# Fitting a minibinder to a charged helix and its neighboring loops

How does a small protein cover greasy side chains without stranding the charges beside them? Our target, an RNase H type-1 domain-containing protein from the zebra mussel Dreissena polymorpha, poses just this problem. One helical stretch mixes charged E123, R125 and E127 with nonpolar A122, L126 and I133. To either side, around P119 and from P139 to I142, lie more nonpolar groups and exposed backbone.

Target sequence, possibly one domain of the protein: MDVGIPGNEHTDQLARIGSHEGLPSDLKPSARELIAIINQKGYNEQDHKWSIYCADHNLPILTNPSHKINIYSPIKREDRAYSRMRLRVTRLHGDYYKTVLCPQCNIHNTFEHLFFICPKHAEQRLELSAGVIAAYKNPLIINRDSLLMPPSGIAPVVRLHVFKFLRDTGYLDKI

Starting binder, 70 residues: QDLEEEVKIYFKYYDKDLVEEVINSPEFKELMKDIEKYLKERGDDGYTEAYLQYLDMFVVLKRRELRASQ

Structure prediction before any mutation:
Amino acid sequence: MDVGIPGNEHTDQLARIGSHEGLPSDLKPSARELIAIINQKGYNEQDHKWSIYCADHNLPILTNPSHKINIYSPIKREDRAYSRMRLRVTRLHGDYYKTVLCPQCNIHNTFEHLFFICPKHAEQRLELSAGVIAAYKNPLIINRDSLLMPPSGIAPVVRLHVFKFLRDTGYLDKI
Amino acid sequence: QDLEEEVKIYFKYYDKDLVEEVINSPEFKELMKDIEKYLKERGDDGYTEAYLQYLDMFVVLKRRELRASQ
């Protein structure tokens, strides 16, 4: 079986699982988000919330992502999670100040363990892997960079699969 | 030897017979030959990592198929 090539049963299933020809409508800014972006008054309140968040997580306050349009997703929870993963400020082991253990495996719950190793997430990982391989259209080693720094032409599709993985594993609010 | 040990560690919690069945299947072996060729042509040295990732996908696919046939 040739990886990422459509036209056989396993390839078709992988392509169907992972392929999304366009951005889902929930990736477009809502009317409410557009109004907030246009209305500069909301930025002061977002700065206050960001300041509290930074204090709660022992993060520097020098940057505030709320001053810009959502970069990775019109859905704030998704955009925040992806930003945190790219910046290595997640609640996963190695990014967090405390030791974090995977409840299934009782070993360090790193980014790599969550996405590539944990057997609890094997079904979600299959769907993630299939979608990323289909987006890249070639054999590749799926790693942190391929998930978080994809080429610009396929980045929205790759992010869609990453967000689905986080939702389906219950980690979207735990990153 | 290195690969065998990695498979033992990575697939510790999987059904051992299922993992062995996939490893020995002609379709997985042929695929990994194609992937090895592809990586070599691009100067990539990640064959072991690719092996583990594709084995994981095939094992989960096989497990899903078996569950669907019950």

The binder lays helix 4 across the site, with helix 1, the following loop and helix 3 touching the edges. A script picks the changes, and each mutant is compared with the parent sequence, the best design up to that point. All structures and effects on binding are computed estimates, untested by experiment. Every change is in the binder, and residues numbered above 70 always belong to the target.

## Helix 4 and the charged patch

E65W, on helix 4, is predicted to weaken binding. The glutamate only grazes target H10, and the tryptophan finds no lasting partner. The contacts do not explain the loss, though a large ring with nothing to cover has little to offer.

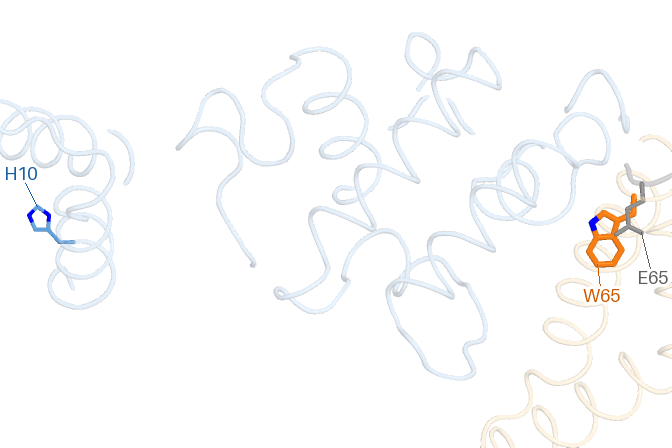
E65W near target H10, with the old side chain in gray, the new one in orange and target residues in blue. Each close-up shows one of several predicted models, with close polar atoms joined by dashes; the text counts only contacts that most of the models share.

With Y54H+R64L+R67E, all on helix 4, the modelled interaction gets much weaker. In the parent sequence, Y54 rests on target I133, R64 forms salt bridges with E123 and E127, and R67 also pairs with E123. The mutant cannot be placed reliably, so its contacts are unknown. Removing positive charges and adding a negative one beside the target's glutamates is a plausible cause, but Y54H may contribute too.

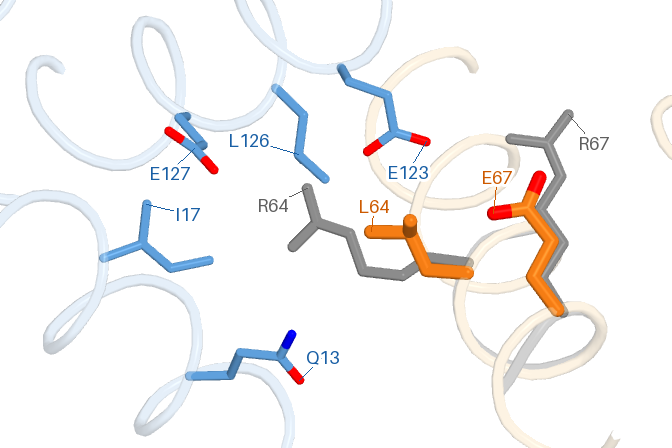
R64L and R67E laid onto the parent's pose, near target E123, L126 and E127.

Y14F+F58T is far less likely to bind, by the model. Binder Y14, in the loop after helix 1, hydrogen-bonds to target R125 through a hydroxyl that phenylalanine lacks. F58, on helix 4, has no regular target partner, but a small, branched threonine could unsettle the binder's own packing. Again no trustworthy pose emerges, and the two effects cannot be separated.

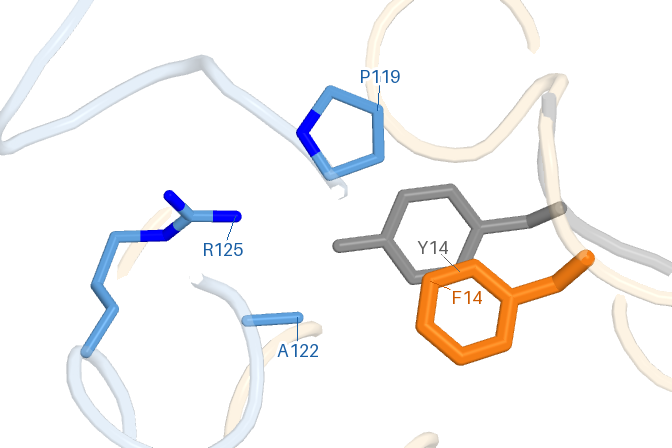
Y14F laid onto the parent's pose, beside target P119, A122 and R125.

The predicted effect of Y10K+R64W is negative. On helix 1, lysine keeps the tyrosine's hydrogen bond to the backbone of target F116 but loses its packing against I117. On helix 4, tryptophan lies against E123 and L126 and hydrogen-bonds to E123, and the binder shifts. A neutral ring cannot reproduce the salt bridges of R64, which may be part of the cost.

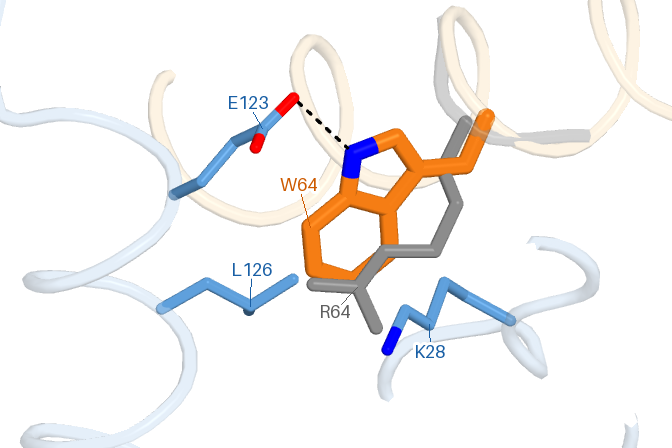
R64W near target E123 and L126, with the old binder laid onto the new pose.

L31I+E49A+R67Q is expected to hurt. Position 31, on helix 3, stays clear of the target with either side chain. On helix 4, alanine loses the contact that E49 makes with target I141, and glutamine loses the salt bridge from R67 to E123. Both ends of the helix give something up, and either loss could matter.

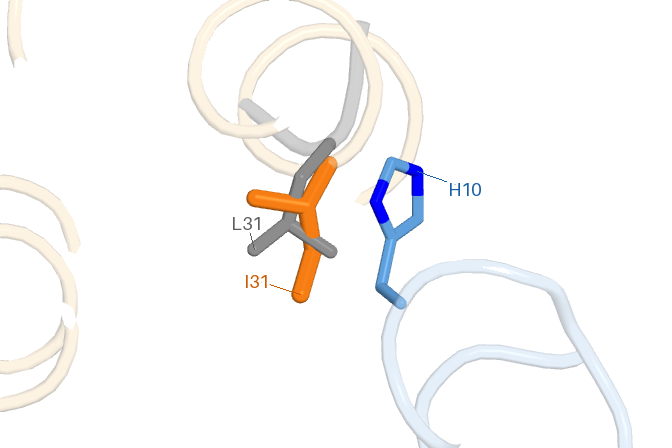
L31I and target H10, with the old binder laid onto the new pose.

## The nonpolar center and the flanking loops

Y13D+M57I is predicted to weaken binding. In the binder's loop, Y13 lies against target P119, which aspartate scarcely reaches. In the middle of helix 4, M57 spans L126, S129 and I133, while isoleucine touches only S129. Although both are hydrophobic, the long, flexible methionine seems better shaped for this surface. The lost proline contact may share the blame.

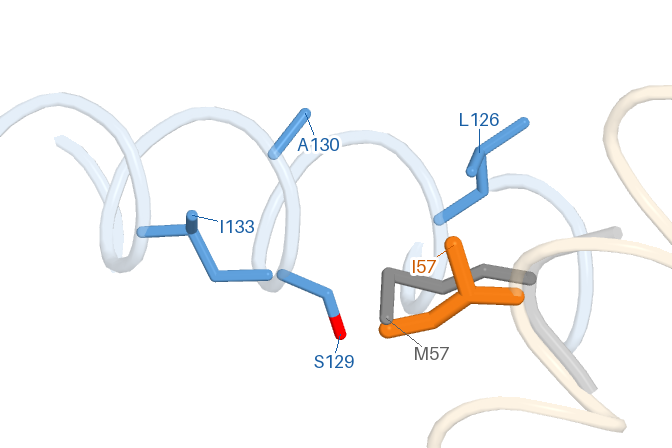
M57I beside target L126, S129, A130 and I133.

Q53L, on helix 4, makes the modelled interaction weaker. Glutamine both touches target I142 and hydrogen-bonds to its backbone, whereas leucine can only touch. Elsewhere, binder L39 gains contact with L140, and Y54 packs against P139 and bonds to its backbone, while Y10 loses I117. The gains do not make up the difference, suggesting that this greasy loop still needs a polar partner for its backbone.

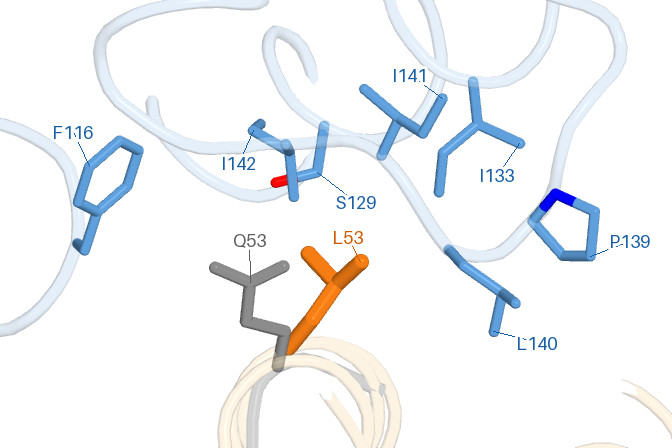
Q53L among target I133 and the loop from P139 to I142.

F58L leaves predicted binding about the same. Neither side chain at this helix 4 position holds a contact with the target, though the pose moves. The ring appears dispensable, at least when another sizable hydrophobic residue replaces it.

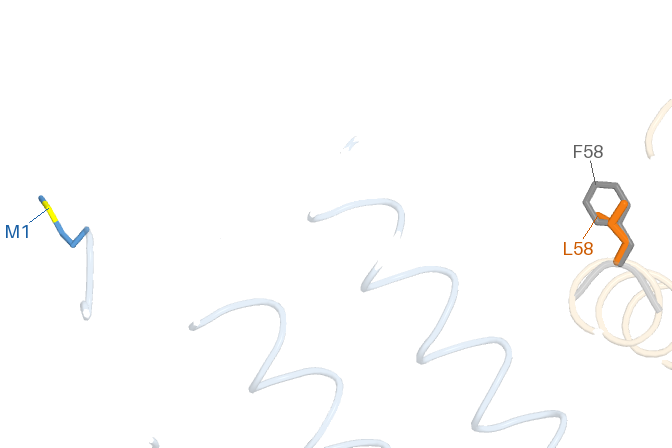
F58L with target M1.

D34F+D56E is predicted to strengthen binding, and it becomes the parent sequence. On helix 3, D34 has no steady partner, while phenylalanine settles against target P139; aromatic faces often pack well on proline rings. On helix 4, glutamate retains the aspartate's salt bridge to R125 and, being one carbon longer, also packs against A122 and R125. The mutant comes out ahead despite losing the hydrogen bond from binder Y14 to R125. Both changes add contact, so neither can claim the gain alone.

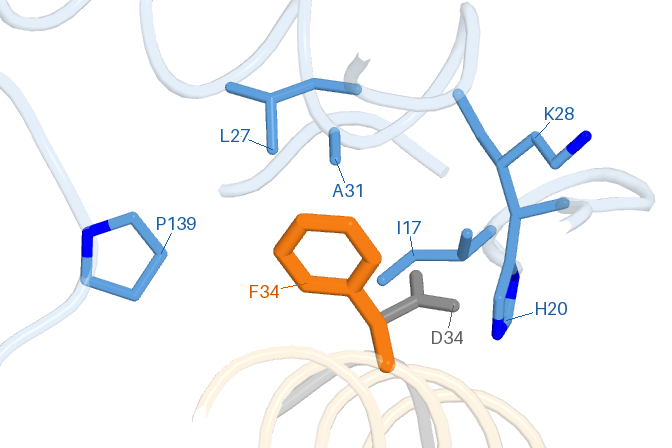
D34F and target residues including P139, with the old binder laid onto the new pose.

## Helix 1 and the loop that follows

Y10W+R64N is less likely to bind than this new parent, by the model. Y10 now only packs against target I117, and tryptophan does the same. Asparagine at 64 hydrogen-bonds to E123 but gives up the arginine's salt bridges to E123 and E127 and its contact with L126. The binder shifts, and its Y38 gains a hydrogen bond to N138. Lost charge pairing is a likely cost, although every mutant at 64 carries other changes.

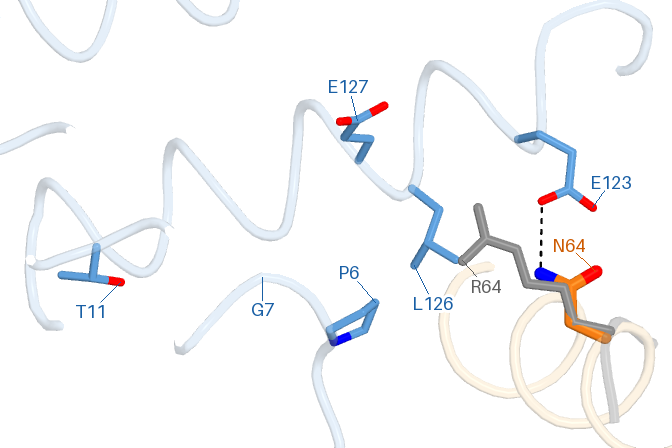
R64N near target E123, L126 and E127.

For Y10R, the predicted effect is strongly positive, and the change is carried forward. Arginine keeps the packing against target I117 and, in a shifted pose, restores the hydrogen bond to the F116 backbone. Its long stem can lie along a nonpolar group while its tip donates to a carbonyl. That may be its advantage here: the parent's tyrosine only packs, and in their respective mutants tryptophan only packs and lysine only bonds.

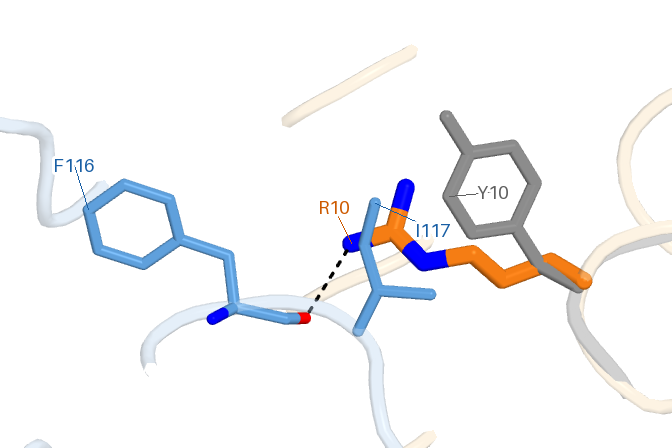
Y10R beside target F116 and I117.

Y13F+Y14N+E56R is expected to hurt badly. The parent's loop tyrosines both lie against target P119, with Y14 also reaching A122, and neither replacement keeps hold. On helix 4, arginine puts a positive charge where E56 pairs with R125. The binder adopts a different pose, in which R56 merely brushes Y96 and Y97. Charge repulsion and lost loop packing could both drive the move.

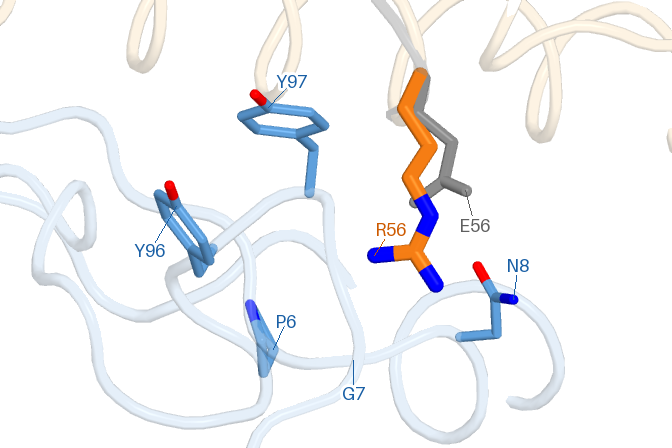
E56R near target Y96 and Y97, with the old binder laid onto the new pose.

## Around the rim of the interface

With D2S+E27D+L31F, the modelled interaction gets stronger, and all three changes join the parent sequence. Position 2 lies in the binder's N-terminal tail, and 27 and 31 are on helix 3. None has a steady target contact before or after, so contacts do not explain the gain. The pose shifts, perhaps through altered packing within the binder.

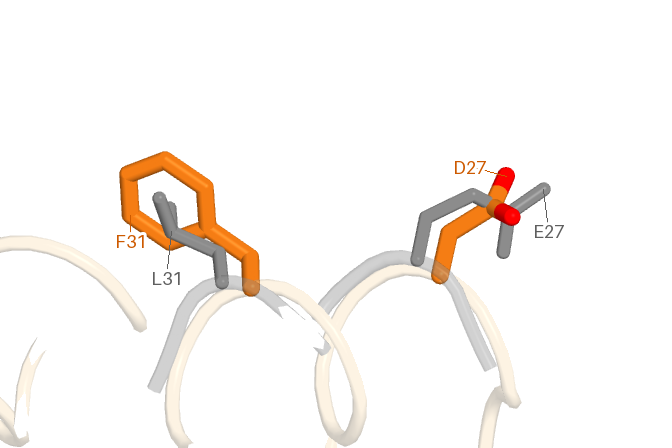
E27D and L31F, with no target residue close enough to be drawn.

E21D+I23L+E49Q has essentially no predicted effect on binding, and the parent stays. The first two positions, on helix 2, do not engage the target. On helix 4, glutamine rests against target I141 as glutamate does, despite a shift in pose. Together with the contact that alanine loses, this suggests that reach matters more than charge at 49.

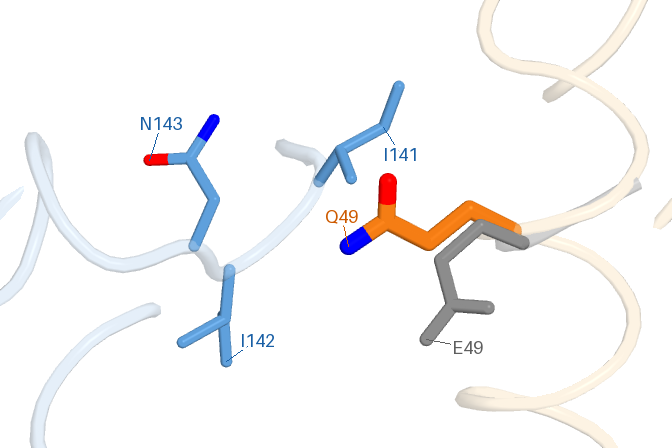
E49Q by target I141, I142 and N143, with the old binder laid onto the new pose.

R10I+R63K is predicted to weaken binding sharply. On helix 1, isoleucine has no side-chain donor for the target's F116 backbone and also loses I117. On helix 4, lysine keeps the positive charge of R63 but not its salt bridge to E123, and the binder shifts. The earlier Y10R result makes position 10 a suspect, though both changes remove contacts.

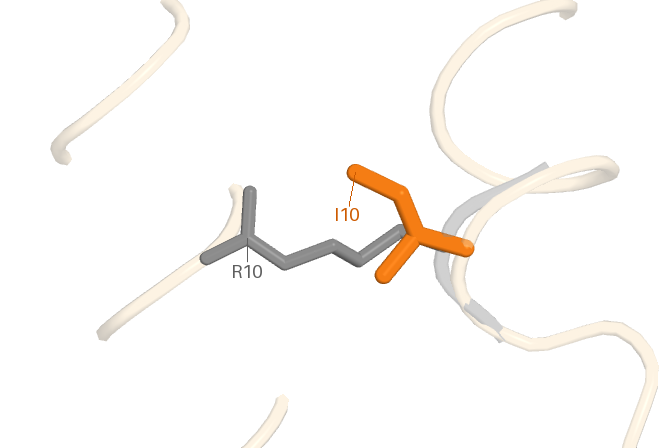
R10I with the old binder laid onto the new pose and no target residue close enough to be drawn.

I35L, on helix 3, is about as likely to bind as its parent, by the model, and is not kept. Both side chains touch target P139, although the pose moves. This spot seems to accept either branching pattern.

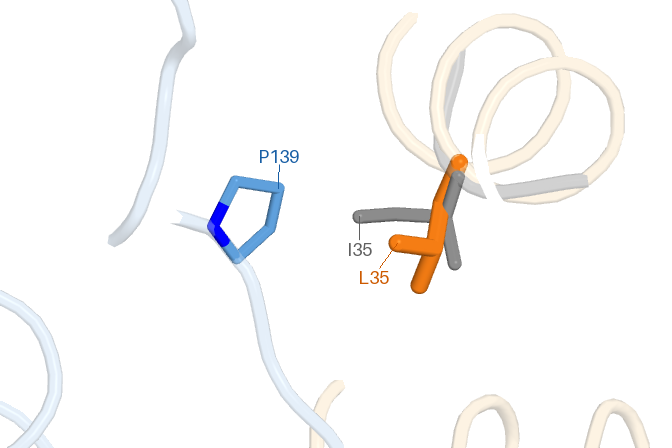
I35L beside target P139, with the old binder laid onto the new pose.

## The interface as a whole

The best design overall is D2S+Y10R+E27D+L31F+D34F+D56E. It is predicted to bind much more strongly than the starting binder, and its interface is modelled with confidence.

Final binder: QSLEEEVKIRFKYYDKDLVEEVINSPDFKEFMKFIEKYLKERGDDGYTEAYLQYLEMFVVLKRRELRASQ

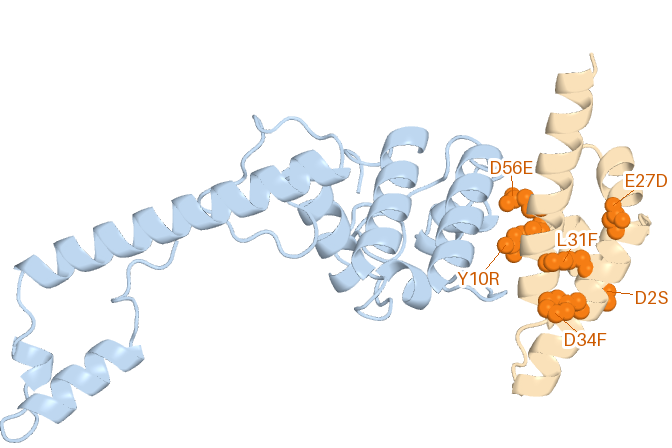
The whole final complex, with the target in pale blue, the binder in pale orange and side chains that differ from the start as orange spheres.

The predictions favor a helix 4 with a nonpolar middle and matching charges nearby. Binder M57, V60 and L61 cover target L126, with M57 extending to I133 alongside Y54. Arginines at 63, 64 and 67 face E123, and R64 also reaches E127. An acid at 56 answers R125, with glutamate adding packing. At the other end, Q53 and Y54 hydrogen-bond to the backbone of the target's loop, while A50 and a side chain as long as glutamate or glutamine at 49 rest on I141.

At the edges, the models favor arginine at binder position 10, meeting both the F116 backbone and I117, and rings against the target's prolines: Y13 and Y14 on P119, and F34 and Y38 on P139, joined by isoleucine or leucine at 35. They argue against leucine at 53 and tryptophan at 65. Less directly, since these changes come in combinations, they also argue against reversing the paired charges, replacing the interface arginines, or shortening the side chains at 13, 14 and 57.